# Sequence Changes in a Minibinder Against a Response Regulator

The target was a response regulator from *Kibdelosporangium philippinense*, possibly a single domain of it.

Target sequence: MCRNGGHGVPERWTRRSGTVDTALVYVICRDRSGSSGPGSGSGRRREMGTMIRVLIVDDDLRVRSALRAFLGAHPGFDVIGEAAGSEAALEIARTLGPHVAVVDVHLPELDNGLELVHDLGEMKVPVVAISLDLAARHSALAAGASRFLDKASVPEFLLDALRQMT

Starting minibinder, 69 residues: MPSIAEHLLIFMRALSRELPGDEEARRLARRALREIRRAPDDPRRIRSIMRLFFREYEEIRERRRRRRR

A model of the two together, with the target as the first chain:
């Protein structure tokens, strides 16, 4: 059990009541500070046994849970964080260093999924943008997404897209 | 190679087991699963089934948000 106490990064769960709540629940502590590993230069390509560290961003808890279960049922993926909105997503990305993010660009009205895609790209986190609105494809790619998927196509294409991006 | 239908089963099962007030969403998910089983190797048909599911699911979510007063 990891209790990261990090300021600026919400803790994984310390408050169960109702606030599950997005930002506080979804920070996952994944340290294995095994200093024996050259921690930084892991730019090597994905190989057998290498876990792809995934951040999921979608405002619907049920969809996030389905994505997490889907990725967890397949070898090679580790969902290291989940967020319902862009602020929490950026905090998780900065703190935990995902290899890739899956971002629903249709976030609640006070949030901007395309701006999140751009900001993650500035942090060198490649993005698979997803949406039920195919008209968002051009905008998502222009914002810097590496891939765009129709949300209904996710079970068909997501795993291969994530593998190709890392 | 796992079939697209198996991937969808995993995804839809997880979705249908979430939150309360899900009876209508669970019926939609089960209907989608039945339709996929009728054409498990037809990706275009499966994609159409999923798109319809998500559209109706979003309408359920919208209705619940409006009624959650």
């Amino acid at each position: 059990m990891c209790r990261n106490g990090g300021h600026g990064v919400p803790e994984r769960w310390t408050r169960r009541s109702g606030t599950v709540d997005t930002a506080l629940v979804y920070v996952i502590c994944r340290d294995r500070s095994g200093s024996s590993g050259p921690g930084s230069g892991s730019g090597r390509r994905r190989e057998m046994g290498t876990m792809i560290r995934v951040l999921i961003v979608d405002d619907d808890l049920r969809v996030r849970s389905a994505l997490r279960a889907f990725l967890g049922a397949h070898p090679g993926f580790d969902v290291i964080g989940e967020a319902a909105g862009s602020e929490a997503a950026l905090e998780i990305a900065r703190t935990l260093g995902p290899h890739v993010a899956v971002v629903d660009v249709h976030l609640p009205e006070l949030d901007n999924g395309l701006e999140l895609v751009h900001d993650l790209g500035e942090m060198k986190v490649p993005v698979v943008a997803i949406s039920l609105d195919l008209a968002a494809r051009h905008s998502a790619l222009a914002a810097g997404a590496s891939r765009f998927l129709d949300k209904a196509s996710v079970p068909e294409f997501l795993l291969d897209a994530l593998r190709q991006m890392t | 190679m796992p079939s697209i239908a198996e991937h969808l089963l995993i995804f839809m099962r997880a979705l249908s087991r979430e939150l309360p007030g899900d009876e209508e969403a669970r019926r939609l998910a089960r209907r989608a699963l039945r339709e996929i089983r009728r054409a498990p190797d037809d990706p275009r048909r499966i994609r159409s089934i999923m798109r319809l599911f998500f559209r109706e699911y979003e309408e359920i979510r919208e209705r619940r948000r409006r009624r959650r007063r």

Every structure below is a computed model, and the effect of each substitution was inferred from how a structure predictor rated the interface; nothing was measured.

## Step 1: A14L

A14L enlarged a small side chain in helix 1 of the binder. It ranked level with the starting design, which remained the running best. A14 had packed against the target's A66; L14 packed against A69 instead. The pose shifted, F11 gained F70 and L15 gained A66, but I10 lost A73. The gains and the loss may have offset each other.

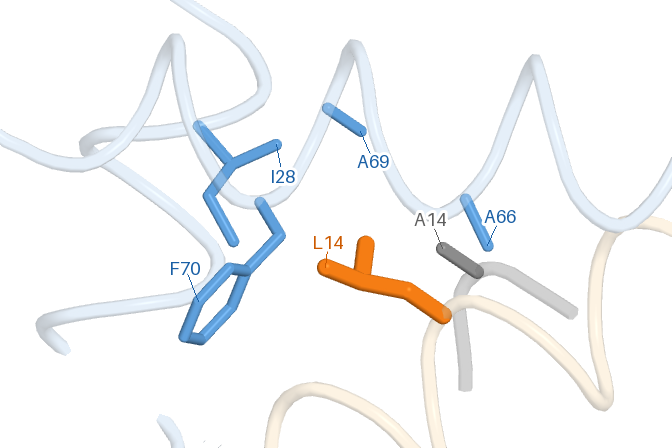
Close-up of A14L, with the old side chain in gray, the new one in orange and target residues I28, A66, A69 and F70 in blue. Only one of the repeated predictions is pictured each time, with dashes for its possible hydrogen bonds; only those that persist from model to model count as bonds in the text.

## Step 2: H7K + I10L + A14L

This step combined three substitutions in helix 1: H7K, I10L and A14L. The set outperformed the starting design in silico by a large margin, and all three were carried forward. H7 had contacted the target's F70 and H74; K7 kept F70 and hydrogen-bonded to the backbone of E156. Residue 10 exchanged A73 for F70, while L14 reached A66, A69 and F70. Elsewhere, D22 formed a salt bridge with the target's R62. Greater nonpolar contact around F70 may have helped, but the step cannot divide the credit among the three.

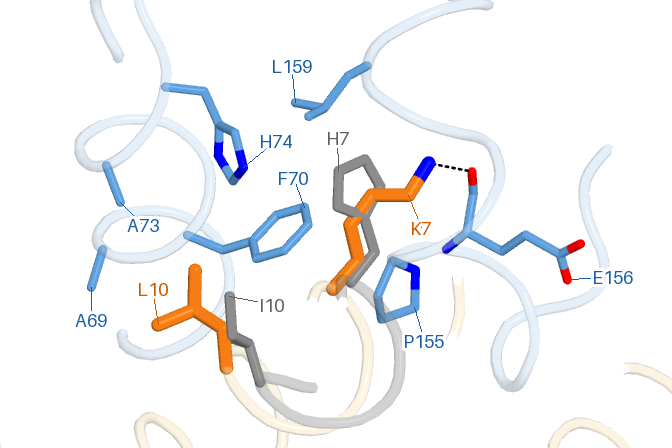
Close-up of H7K and I10L, with target residues A69, F70, A73, H74, P155, E156 and L159.

## Step 3: L10V + M50V + R65Q

L10V shortened a helix 1 side chain, M50V changed a helix 3 residue facing the target's A152, and R65Q removed a positive charge further along helix 3. Together they were predicted to destabilize the complex strongly, so the running best was unchanged. V10 lost the contact with the target's F70, whereas V50 still met A152. Residue 65 had no steady contact in either form, and F54 lost A152. The shorter V10 perhaps could not fill the space beside F70, though the step did not isolate it.

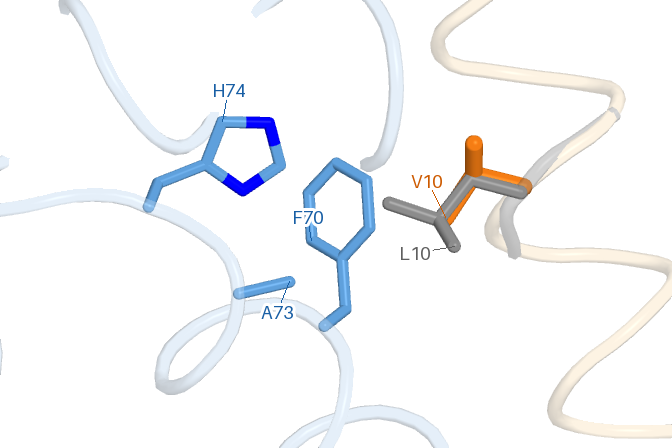
Close-up of L10V, with target residues F70, A73 and H74.

## Step 4: E58Q + R61L

Two charged residues of helix 3 were made neutral, by E58Q and R61L. The pair ranked lower than the running best, and neither was kept. Q58 packed against the target's L132, which E58 had only grazed. R61 had held salt bridges to the target's D59 and D60; L61 made just a marginal contact with D60. Losing a positive charge opposite two acids is a plausible reason for the decline, although the substitutions were not tested apart.

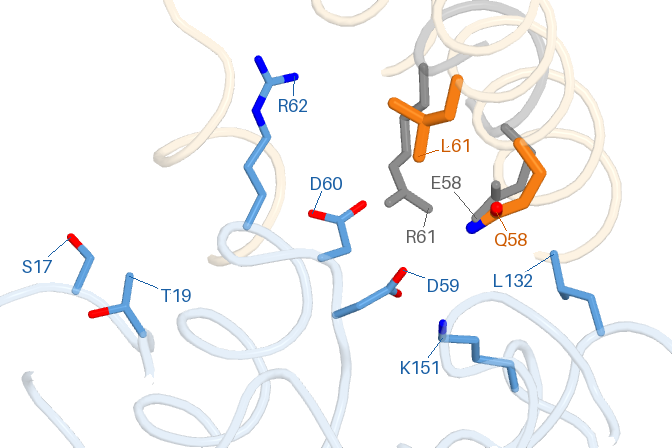
Close-up of R61L and E58Q, with target residues S17, T19, D59, D60, R62, L132 and K151.

## Step 5: K7Y + L15Y + R51N

K7Y and L15Y placed aromatic rings in helix 1, and R51N removed a positive charge from helix 3. The predicted effect was strongly negative, and the running best stood. In that design, K7 contacted the target's F70 and the backbone of E156, L15 packed against R62, V63 and A66, and R51 paired with D150 and hydrogen-bonded to the backbone of L132. None of the three new side chains was placed reliably in the model, so their contacts cannot be read. The lost charge of R51 may have contributed.

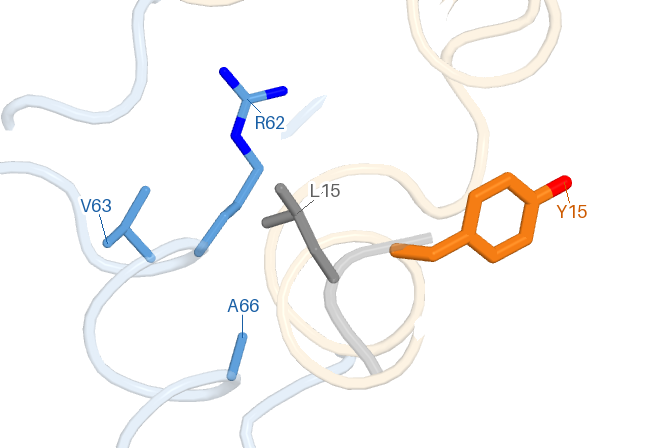
Close-up of L15Y, laid onto the earlier design's pose, with target residues R62, V63 and A66.

## Step 6: G21L

G21L put a bulky side chain in the loop after helix 1. Alone, it was expected to reduce affinity greatly, and G21 was retained. Neither G21 nor L21 had a steady contact with the target, but the neighbors changed: L19 lost its packing on the target's R62, and D22 lost its salt bridge there. New contacts from E18 and P20 to R62, and from R69 to E109, did not compensate. Glycine is unusually flexible, so the larger residue may have disturbed the loop.

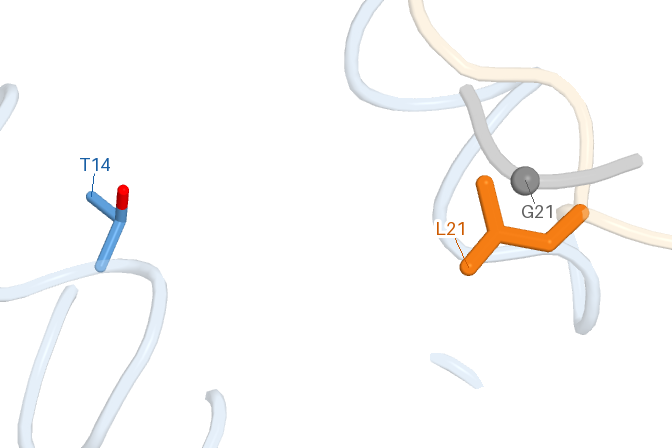
Close-up of G21L, with target residue T14.

## Step 7: E18R + R47E

This step reversed two charges, with E18R in helix 1 and R47E in helix 3. The double substitution underperformed the running best in silico by a wide margin and was dropped. R18 still packed against the target's R62 and S65, kept a hydrogen bond to S65 and added A66. R47 had formed a salt bridge with the target's E156; E47 paired with R30 instead. The pose shifted, bringing the binder's L28, R31 and A32 onto W13. Placing R18 beside the positive R62 was probably unfavorable, but either reversal could have driven the result.

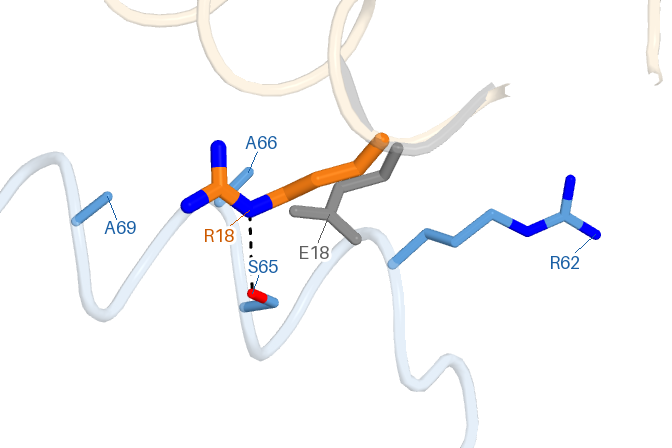
Close-up of E18R, with the old binder laid onto the new pose and target residues R62, S65, A66 and A69.

## Step 8: L10I

L10I returned one helix 1 residue to its starting identity while K7 and L14 stayed. It ranked far lower than the running best, and L10 was kept. The firm packing of L10 on the target's F70 weakened to a slight touch with I10. M50 also moved from A152 to P155. Isoleucine is as greasy as leucine but branches nearer the backbone, so shape rather than polarity was the likelier problem.

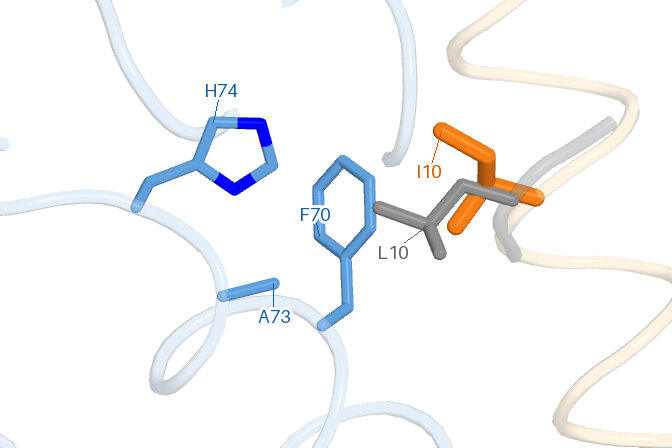
Close-up of L10I, with target residues F70, A73 and H74.

## Step 9: K7H + F54G

K7H restored the original histidine in helix 1, while F54G stripped a large side chain from helix 3. The pair was predicted to destabilize the complex severely, and the running best persisted. K7 had met the target's F70 and the backbone of E156, and F54 had packed against L132 and A152. Neither replacement was modeled with confidence. Glycine has no side chain with which to replace the contacts of F54, a likely part of the loss, but the effects remain joined.

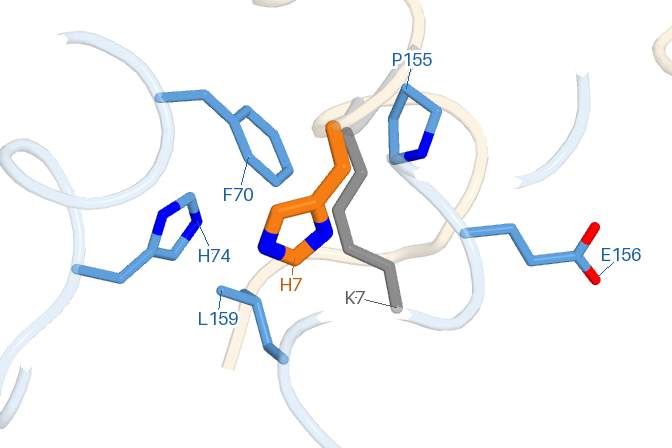
Close-up of K7H, laid onto the earlier design's pose, with target residues F70, H74, P155, E156 and L159.

## Step 10: F54M

F54M exchanged an aromatic ring in helix 3 for a flexible, nonpolar chain. This single substitution was expected to enhance affinity greatly, and M54 entered the running best. F54 had packed against the target's L132 and A152; M54 kept both and added K151. After a shift in pose, Y57 also packed against V63. The flexibility of methionine may have let it follow this surface more closely.

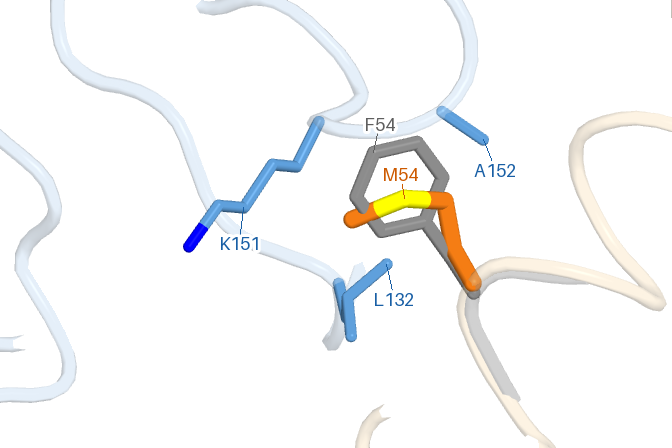
Close-up of F54M, with the old binder laid onto the new pose and target residues L132, K151 and A152.

## Step 11: R13L + R61N + R69N

Three arginines were replaced: R13L in helix 1, R61N in helix 3 and R69N at the tail. The combination ranked much lower than the running best, and all three arginines stayed. L13 gained packing on the target's I28, while residue 69 lacked steady contact before and after. N61 kept a hydrogen bond to D60 but lost the salt bridges to D59 and D60. K7 and L8 also lost contacts with E156. Missing charge at residue 61 may have mattered, though its share is unknown.

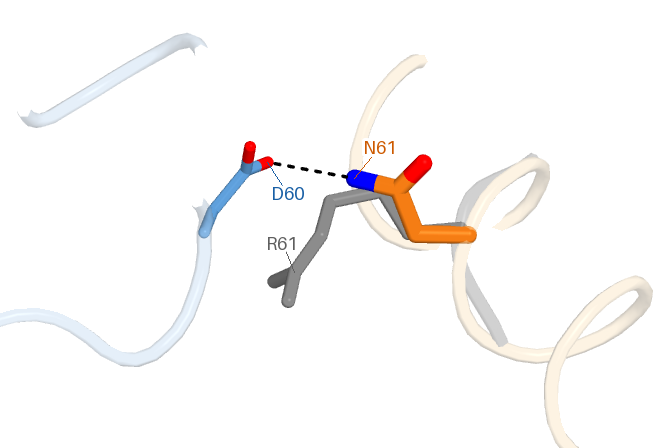
Close-up of R61N, with the old binder laid onto the new pose and target residue D60.

## Step 12: I4V + R13K + L15G

All three substitutions lay in helix 1: I4V, R13K and L15G. Their joint predicted effect was strongly negative, and none was adopted. V4 retained the target's E156 and added F70 and P155, while K13 touched R62 lightly. L15 had packed against R62, V63 and A66; G15 kept only a faint contact with R62. F11 and L14 each lost a contact as well. Removing the nonpolar side chain at residue 15 is the simplest suspect, but not an isolated cause.

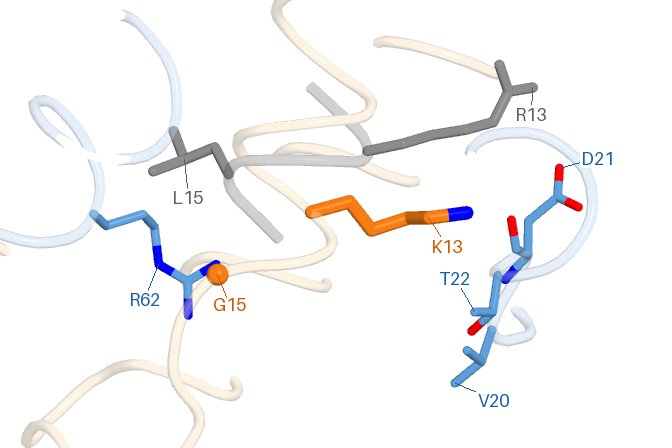
Close-up of L15G and R13K, with the old binder laid onto the new pose and target residues V20, D21, T22 and R62.

## Step 13: R69Q

R69Q neutralized the last residue of the binder. Despite its remote position, it ranked lower than the running best, so R69 was retained. Neither side chain made a steady contact with the target. The pose shifted and L8 lost its packing on E156, but the contacts do not clearly explain the decline.

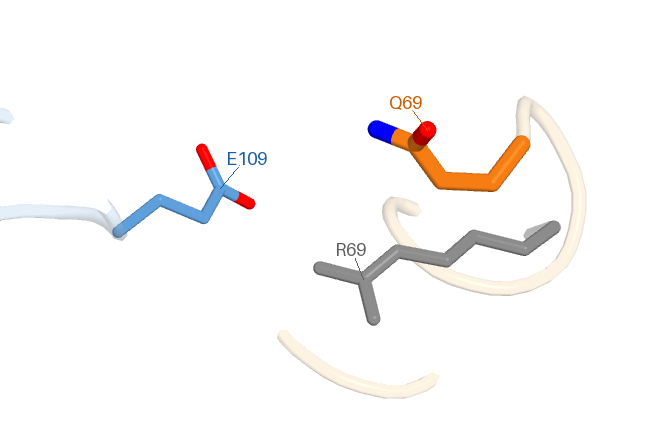
Close-up of R69Q, with target residue E109.

## Step 14: K7R + D22E

K7R and D22E each preserved charge while changing side-chain size, one in helix 1 and the other in the following loop. The pair underperformed in silico by a large margin, leaving the running best intact. R7 still packed on the target's F70 and hydrogen-bonded to the backbone of E156, exchanging packing on E156 for P155. E22 kept the salt bridge with R62. However, L19 lost R62, and Y57 lost R62 and V63. Matching charge was evidently not enough; the altered sizes may have disturbed the fit.

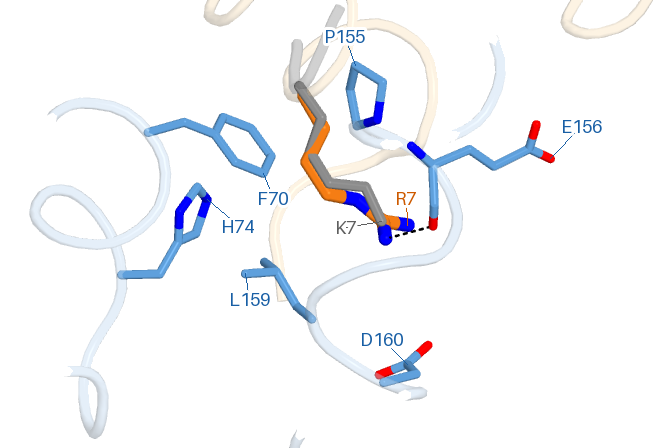
Close-up of K7R, with the old binder laid onto the new pose and target residues F70, H74, P155, E156, L159 and D160.

## Step 15: L10F + E18Q + R30K

L10F added an aromatic ring and E18Q removed a charge in helix 1, while R30K kept the charge in helix 2. Together they were expected to reduce affinity sharply, and the running best did not change. F10 held the target's F70 and added A73; Q18 still met R62 and S65, with a new hydrogen bond from its backbone to R62. Residue 30 had no steady contact in either form. Meanwhile K7 lost E156 and L15 lost R62. The bulk of F10 may have displaced its neighbors, but this remains unseparated from the other changes.

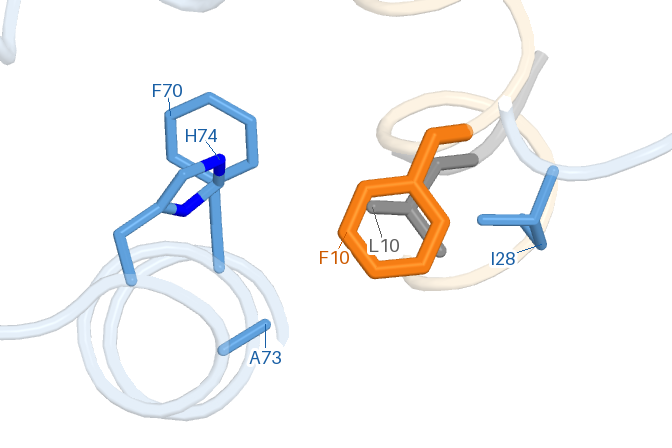
Close-up of L10F, with the old binder laid onto the new pose and target residues I28, F70, A73 and H74.

## Step 16: L14N + M50V + E58H

L14N introduced a polar group in helix 1, and M50V and E58H altered helix 3. This set was predicted to destabilize the complex strongly, and no part of it was retained. N14 kept the target's A66 and A69 but lost F70. V50 packed more firmly on A152, and H58 still met L132. K7 and L8 lost their contacts with E156. A polar side chain suits this nonpolar patch poorly, a possible but unisolated reason.

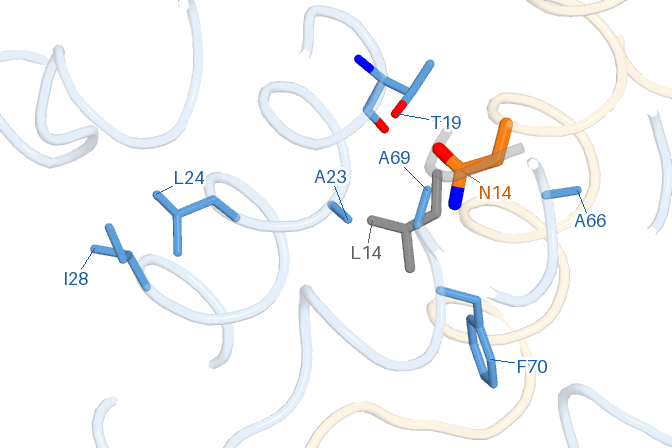
Close-up of L14N, with target residues T19, A23, L24, I28, A66, A69 and F70.

## Step 17: L8N + M12L

L8N made one helix 1 residue polar, and M12L exchanged one nonpolar side chain for another. The pair plainly outranked the running best, and both substitutions were accepted. L8 had packed against the target's P155 and E156; N8 kept only P155. Neither M12 nor L12 had a steady contact. The pose shifted, but the listed contacts do not account for the gain, nor do they show which substitution produced it.

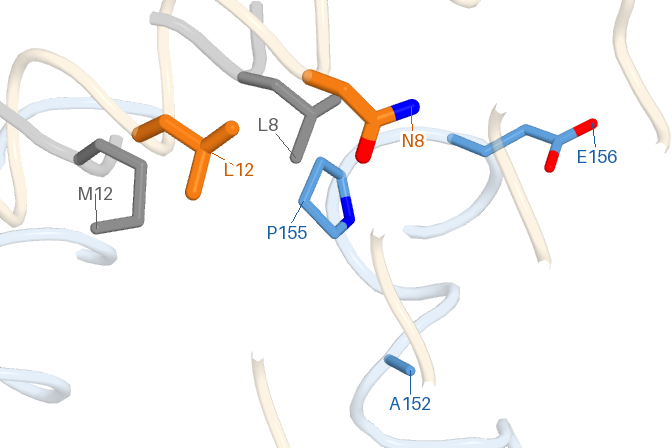
Close-up of L8N and M12L, with target residues A152, P155 and E156.

## The final design

The best design overall was the one from step 17, carrying H7K + L8N + I10L + M12L + A14L + F54M. It was predicted to be far better than the start.

Final sequence: MPSIAEKNLLFLRLLSRELPGDEEARRLARRALREIRRAPDDPRRIRSIMRLFMREYEEIRERRRRRRR

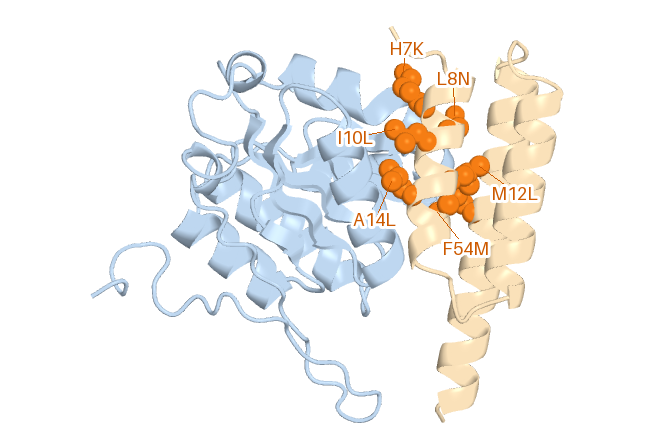
The whole final complex, with the target in pale blue, the binder in pale orange and the side chains that differ from the start as orange spheres.

## What this target wants from a binder

The predictions favor a nonpolar face on helix 1 against the target's A66, A69 and F70. The clearest requirement is leucine at residue 10: isoleucine alone was much worse, and valine and phenylalanine failed in combinations. Leucine is also favored at residues 14 and 15, though A14L alone was neutral and the other evidence is combined. Lysine at residue 7 suits the F70 and E156 region, but tyrosine, histidine and arginine were each tested there only alongside other changes.

On helix 3, methionine at residue 54 is strongly supported over phenylalanine against L132, K151 and A152. Positive side chains at residues 47, 51 and 61 match the target's acids E156, D150, D59 and D60; removing them coincided with losses, always in company. Near the target's R62, the acids E18 and D22 are sensible to retain, with similar doubt.

The predictions advise against bulk at G21 and neutralizing R69, even though neither residue makes a steady contact. Asparagine at residue 8 is acceptable alongside L12, so not every interface position must be nonpolar.